Single-strand binding protein (helix-destabilizing protein) from Listeria poses a problem of mixed chemistry. At this site, aromatic and aliphatic side chains lie on strands, among charged groups and polar loops. A binder has to cover the greasy patches without stranding polar groups away from water. Ours is a nanobody of 116 residues.

The target sequence: MSFNLKNQTTLTGHISTDIYFKEVGDKKIPYAFFVIAVKQNYKTNGAYETDFIPIVAWRQQATFLQDNAMKGQLVTLQCSVTTKSMNVGQKRKTEIGLKLENFSLLEHKQAVIIRQTNKNMQVYPEDAFPPEDVMSQFDQAYGVEGMDQSGFPNGGFA

The starting nanobody: QVQLQESGGGLVQPGGSLRLSCAASGDVSNAALVGWYRQSPGKQRELVATITNGGDTDHVYSVKGRFTISRENAKNAWYLQMNSLKPEDTGVYYCHAILGPFSQSWGQGTQVTVSS

Predicted starting complex, target first:
């Protein structure tokens, strides 16, 4: 992993897609691809707009994403800007991409799951505890009984 | 390069419905994210709705409950069902796909006009 002060981009946002993972080529190099959703700082037409930015990761970063990250998680990414030139018909196009160099998960997978469960349940009063059956669902999925040896599932919960 | 073409736009009265379709020239079943944007006269293009490869949808607040995005991978297409249309929904609607780290495609746009 190299750090290039001349080529850095920092993004903070939510993973908006499942993390696509594949081993490519004869050397079986790990590859991951996802889209991060980053909100703009200002309103357009009365609402905050979201940028959907594709991110590619290779090798150790790809494997770490597959094992530890999920759709919906808040993350901060350190990326480098890359380019790819290709022919589209008779025209040559250069595309800009972002390669993941490092990242931090800013919340645990459990926080994402609780947030999704609350979207599916009636909103509770400010000081109320969640119903017992909601907590039981989380304990079964991610508690002592529901967790496998890995402690976190691979892939996204929606 | 995958090319996208919108259809289904037109003139409709307030409260009416339209269904927009986006047809792709190639396989988009593995596109990570597809969606719809719109641009009203004199305004910037804005997001309307997205749908992931796994089928998760998201809609901007102004269209929640009225618009529904859907995706039909077997036909290389996705759709925007627009109900309870309002004059502020008037604009050019564009479909969009994120196909890979270096590959995004936009359609040419279809006009939607909501007026009495």
């Amino acid at each position: 992993m190299s750090f290039n002060l001349k080529n850095q981009t920092t993004l903070t946002g939510h993973i908006s897609t499942d993390i696509y993972f594949k081993e490519v080529g004869d050397k079986k190099i790990p590859y991951a691809f996802f889209v991060i959703a980053v909100k703009q700082n200002y309103k357009t037409n009365g609402a905050y707009e979201t940028d959907f930015i594709p991110i590619v990761a290779w090798r150790q970063q790809a494997t770490f994403l597959q094992d530890n990250a999920m759709k919906g998680q808040l993350v901060t990414l350190q990326c480098s800007v890359t380019t790819k030139s290709m022919n589209v018909g008779q025209k040559r196009k250069t595309e800009i991409g972002l390669k993941l160099e490092n990242f931090s998960l800013l919340e645990h997978k459990q926080a994402v799951i609780i947030r999704q469960t609350n979207k599916n349940m009636q909103v509770y009063p400010e000081d109320a505890f969640p119903p017992e059956d909601v907590m039981s669902q989380f304990d079964q999925a991610y508690g002592v009984e529901g967790m496998d040896q890995s402690g976190f599932p691979n892939g996204g919960f929606a | 390069q995958v090319q996208l073409q919108e259809s289904g736009g037109g003139l409709v009265q307030p409260g009416g419905s339209l269904r927009l379709s986006c047809a792709a020239s190639g396989d988009v079943s593995n596109a990570a994210l597809v969606g719809w944007y719109r641009q009203s006269p004199g305004k910037q293009r804005e997001l309307v709705a997205t749908i992931t490869n796994g089928g998760d949808t998201d809609h901007v607040y102004s269209v929640k409950g009225r618009f529904t995005i859907s995706r039909e991978n077997a036909k290389n297409a996705w759709y925007l069902q627009m109900n309870s249309l309002k004059p502020e929904d008037t604009g050019v609607y564009y479909c969009h796909a994120i196909l890979g780290p270096f590959s995004q495609s936009w359609g040419q746009g279809t006009q939607v006009t909501v007026s009495s």

Every structure and every effect on binding described here is computed, not measured. Numbering runs sequentially along each chain, not by an antibody scheme. Each candidate is built on the reference, the best design so far, which is initially the starting nanobody.

The first candidate is L33->V + P101->I. L33, in the binder's CDR1 loop, rests on target T17 and F52, and P101, in CDR3, on target F33 and V56. Against the reference, the prediction is far worse. No reliable pose emerges, so there are no new contacts to read and neither substitution can be singled out.

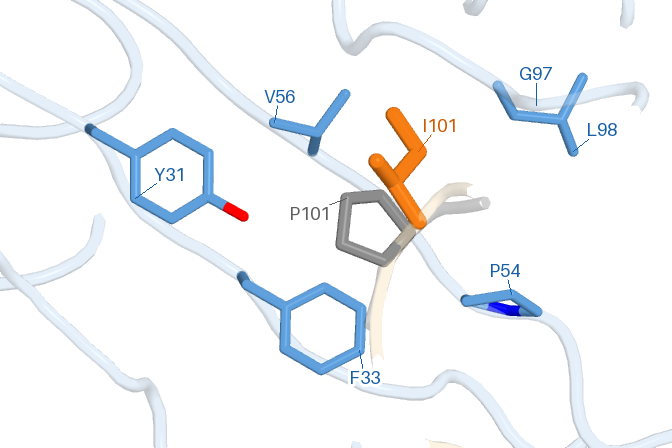
P101->I overlaid on the earlier pose, with the old side chain gray, the new one orange, and target residues including F33, P54 and V56 blue. Each close-up shows one of several predicted models, with close polar atoms joined by dashes; a bond that most other predictions lack is treated as absent in the text.

Next comes N30->L + F102->Y. N30 in CDR1 has no lasting target contact, while F102 in CDR3 lies across target T82 to K84 and E95 to G97. When both substitutions are introduced, predicted binding improves, and this becomes the reference. The pose shifts, with L30 still unengaged. Y102 keeps the ring's contacts and adds a hydrogen bond to target T82, a plausible contribution, though not an isolated one.

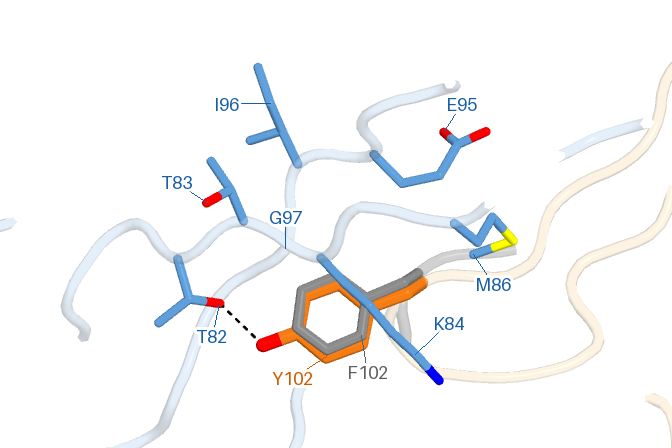
F102->Y with target T82, K84, E95 and I96.

L33->I alters a leucine that now rests on target F52. Carrying it, the nanobody is expected to bind more weakly than the reference. Its placement is uncertain, but branching closer to the backbone may fit this surface poorly.

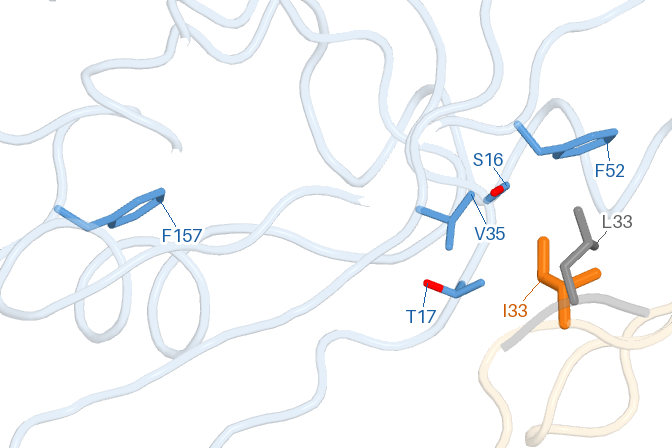
L33->I with target T17, V35 and F52.

Consider V28->T, at a CDR1 position with no stable target partner. Predicted affinity is raised, and the substitution is carried forward. T28 finds no partner either, but the pose shifts and binder Q1 meets target V88. Contacts at position 28 do not explain the gain.

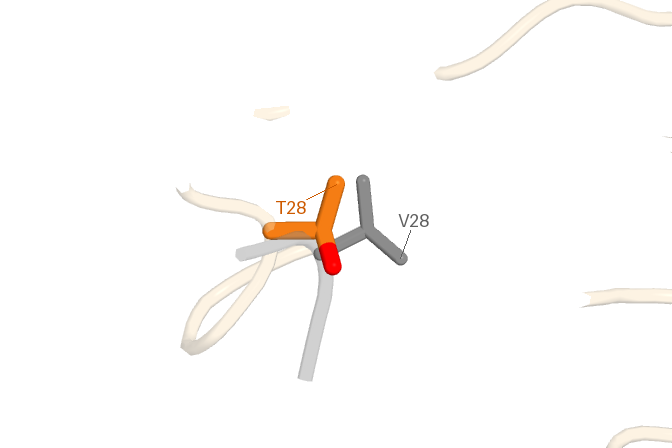
V28->T, with no target residue near enough to draw.

T52->R lengthens a CDR2 residue that only grazes target S16, T17 and K71. Incorporating it is predicted to leave affinity about the same, so the reference stands. R52 hydrogen-bonds to the backbone and side chain of target S16, while the pose shifts and binder Q1 leaves target V88. These changes may offset each other.

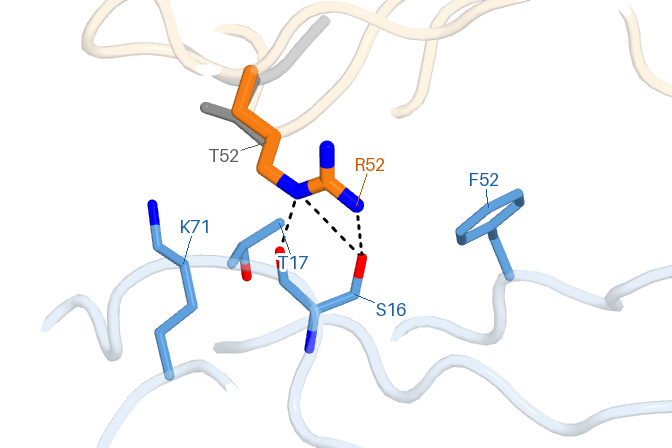
T52->R with target S16, T17 and K71.

G100->W + Y102->N changes CDR3, where G100 brushes target F33 and P54, and Y102 lies on the strands, hydrogen-bonded to target T82. The computed result is far worse than the reference, with no dependable pose. Tryptophan may crowd the loop, and asparagine cannot replace a ring's broad surface.

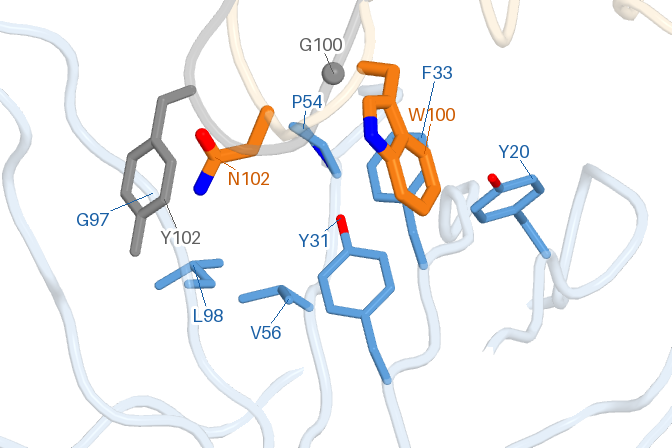
G100->W + Y102->N overlaid on the earlier pose, with target F33, P54 and G97.

I98->V trims a CDR3 side chain seated on target V35, F52 and P54. When it enters the reference, modelled binding is weakened. V98 keeps V35 and P54 but loses F52, and the shifted pose parts binder Q1 from target V88. Isoleucine's extra carbon probably helps fill this hydrophobic patch.

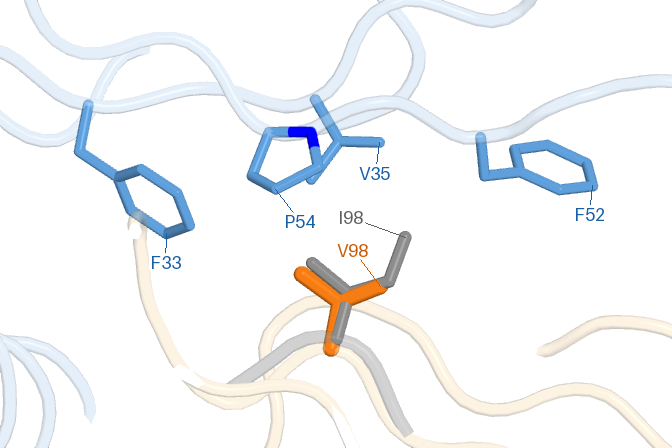
I98->V with target V35, F52 and P54.

T52->R + N53->D changes CDR2 neighbors: T52 skims target S16, T17 and K71, and N53 has no regular partner. With both, the nanobody is predicted to be a far stronger binder, and it becomes the reference. R52 hydrogen-bonds to the target's S16 backbone and leans on F157, while D53 just reaches target Y20. The shifted pose brings binder L30, A32 and Q104 onto target F33, Y20 and P54, respectively. Since arginine alone changes little, aspartate appears to matter, perhaps by helping reseat the loops. Whether it would help without arginine is untested.

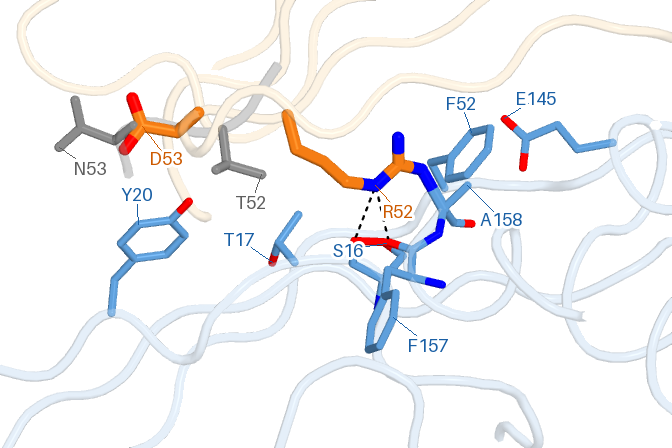
T52->R + N53->D with target S16, Y20 and F157.

Take D58->A + G100->A. D58 in CDR2 lightly contacts target N154, as G100 does target F33 and P54. Relative to the reference, predicted affinity is sharply lowered, and no convincing complex forms. Such slight contacts hardly explain this; either residue might support the binder's own shape.

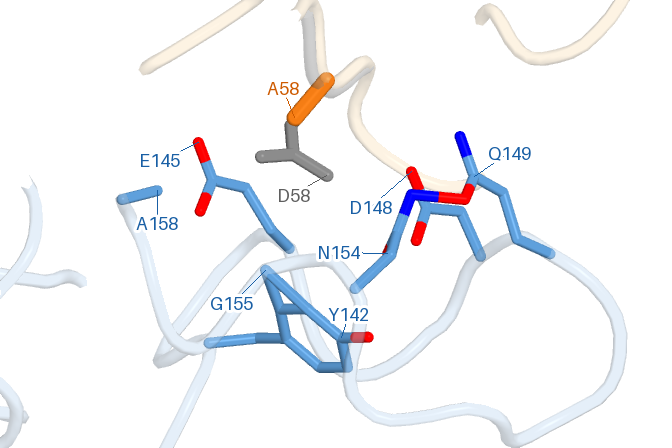
D58->A overlaid on the earlier pose, with target Q149, N154 and G155.

In T50->I + R52->N, the original CDR2 threonine touches target F52, and the arginine engages target S16 and F157. Incorporating the pair is expected to reduce affinity greatly. The pose is unresolved. Asparagine may lack arginine's reach, or isoleucine may crowd F52.

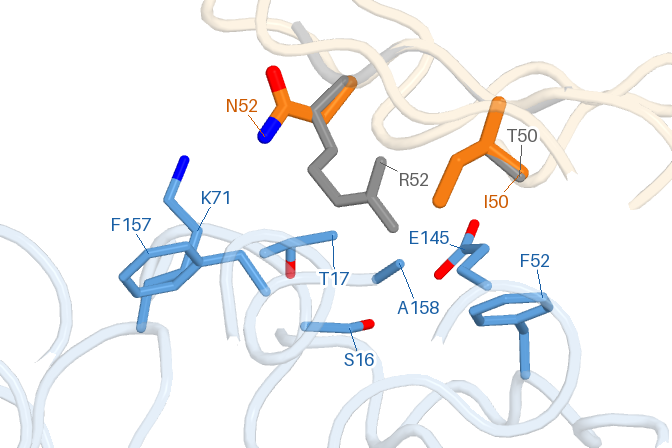
T50->I + R52->N overlaid on the earlier pose, with target S16, F52 and F157.

R52->F + Y102->F replaces the residues that hydrogen-bond to target S16 and T82, respectively. Compared with the reference, it is predicted to be far worse, and it cannot be placed with confidence. Phenylalanine's side chain can make neither bond, so either loss could contribute.

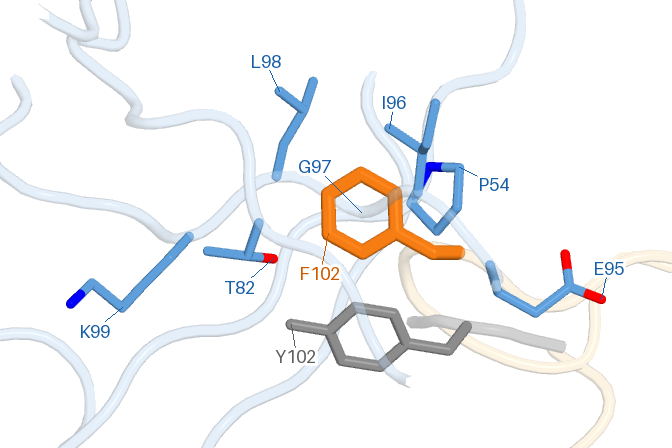
Y102->F overlaid on the earlier pose, with target T82, E95 and I96.

L30->V + D53->W acts around target Y20: L30 rests on that ring and on target F33, while D53 only brushes Y20. When these are introduced, predicted binding is much weakened. The nanobody adopts a different pose, where V30 scarcely reaches Y20 and W53 has no stable contact. Lost reach, added bulk or lost charge could each be responsible.

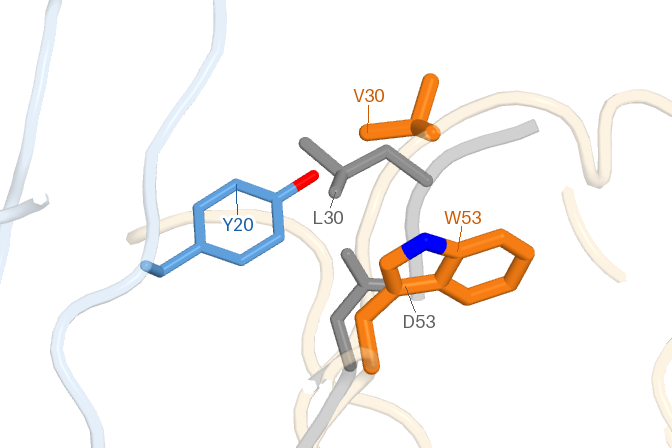
L30->V + D53->W with target Y20.

L33->V + T57->R changes the leucine on target T17 and F52 along with an unengaged CDR2 threonine. Carrying both, the binder is predicted to be far weaker than the reference. V33 touches target V35 instead, and R57 finds no partner. In the shifted pose, binder R52 and D53 gain contacts along target S16 to D18, but binder L30 loses target Y20 and F33, and binder K43 loses target N45. As with the earlier valine and isoleucine, a beta-branched residue may seat poorly at position 33.

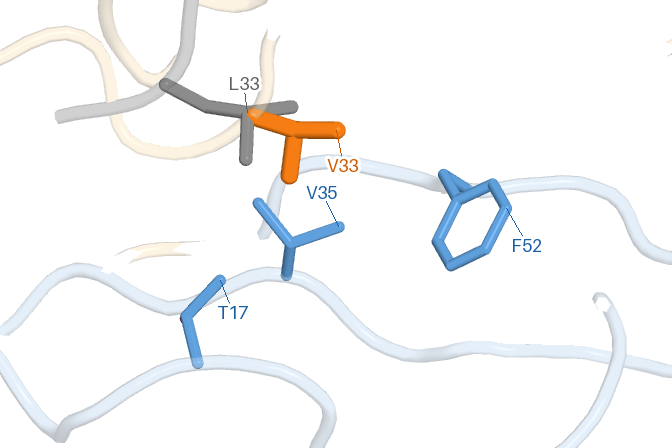
L33->V with target T17, V35 and F52.

Now consider G100->D + Y102->N. The glycine skims target F33 and P54, and the tyrosine covers target T82, K84 and E95 to G97. Computed affinity falls far below that of the reference, leaving no trustworthy pose. A charge beside nonpolar residues and the loss of the ring are both plausible costs.

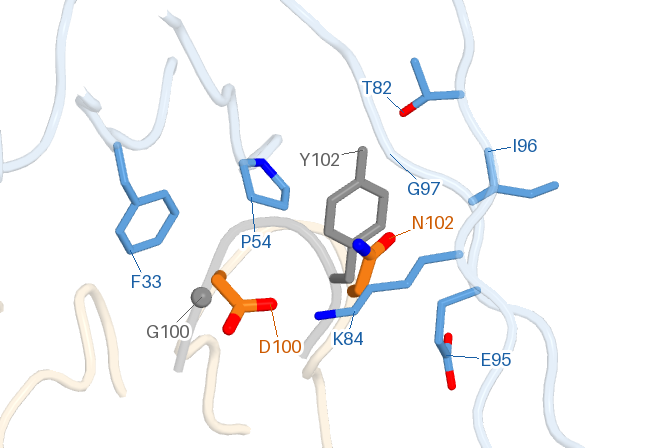
G100->D + Y102->N overlaid on the earlier pose, with target F33, P54 and T82.

D58->P changes only the aspartate that grazes target N154. Incorporating it is predicted to cut affinity steeply, and the complex has no well-defined arrangement. Proline removes a charge and constrains the backbone. Together with the alanine candidate, this suggests a role for D58 that its contacts do not reveal.

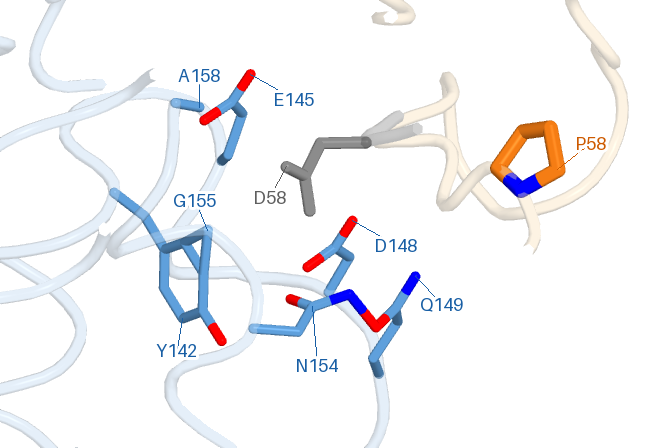
D58->P overlaid on the earlier pose, with target Q149, N154 and G155.

L30->N + Y102->F replaces the leucine on target Y20 and F33 and the tyrosine bonded to target T82. Against the reference, the modelled outcome is far worse, without a settled pose. A polar amide may suit those rings poorly, and the missing hydroxyl may add to the cost.

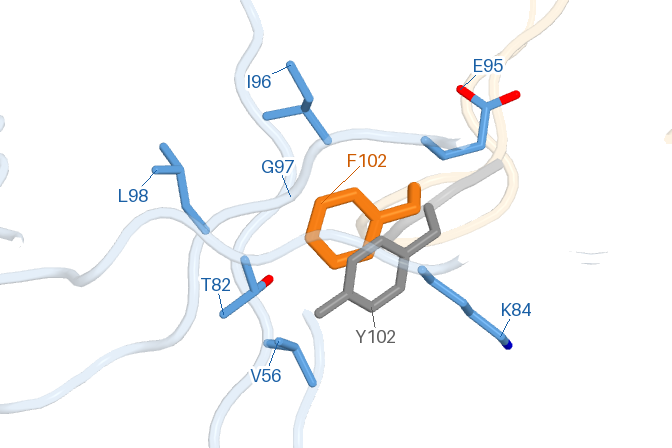
Y102->F overlaid on the earlier pose, with target T82, K84 and E95.

P101->V exchanges the proline lying against target F33 and V56. When it is introduced, predicted binding is greatly weakened, and no pose is reliable. Valine, like the isoleucine tried earlier, is hydrophobic, so proline's ring shape or its restraint on CDR3 probably matters.

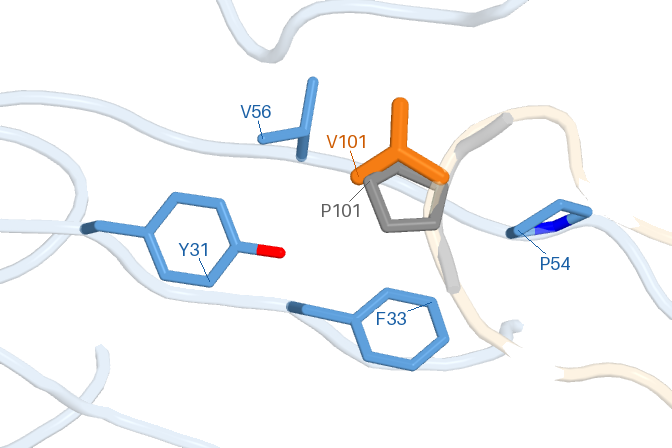
P101->V overlaid on the earlier pose, with target F33, P54 and V56.

The best design overall carries V28->T + N30->L + T52->R + N53->D + F102->Y. It is predicted to bind far better than the start, with a confidently modelled interface.

Its sequence: QVQLQESGGGLVQPGGSLRLSCAASGDTSLAALVGWYRQSPGKQRELVATIRDGGDTDHVYSVKGRFTISRENAKNAWYLQMNSLKPEDTGVYYCHAILGPYSQSWGQGTQVTVSS

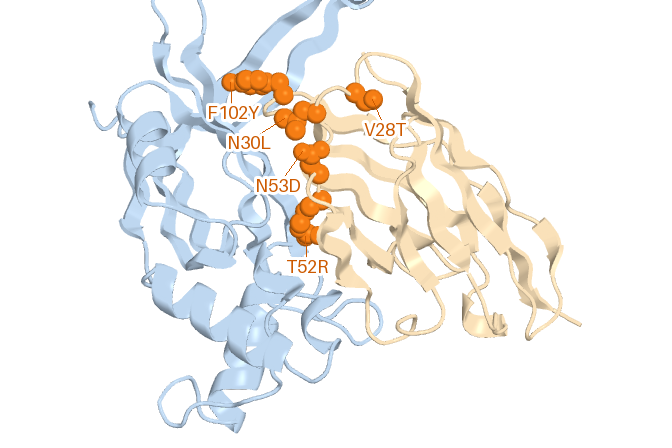
The whole final complex, with the target pale blue, the binder pale orange, and side chains that differ from the start as orange spheres.

The predictions favor a binder that covers the target's nonpolar strands with closely fitted side chains: leucine at 30 on target Y20 and F33, leucine at 33 and isoleucine at 98 around target F52, and proline at 101 on target F33 and V56. Nearby, they favor residues that combine packing with a hydrogen bond: tyrosine at 102 for target T82, and arginine at 52, accompanied by aspartate at 53, for the target's S16 backbone. Threonine at 28 is favored without an evident contact.

They argue against beta-branching at binder position 33, shortening I98, replacing P101 with a branched side chain, and putting proline at 58. Keeping binder T50 and G100 is also prudent, although the evidence there comes only from paired substitutions.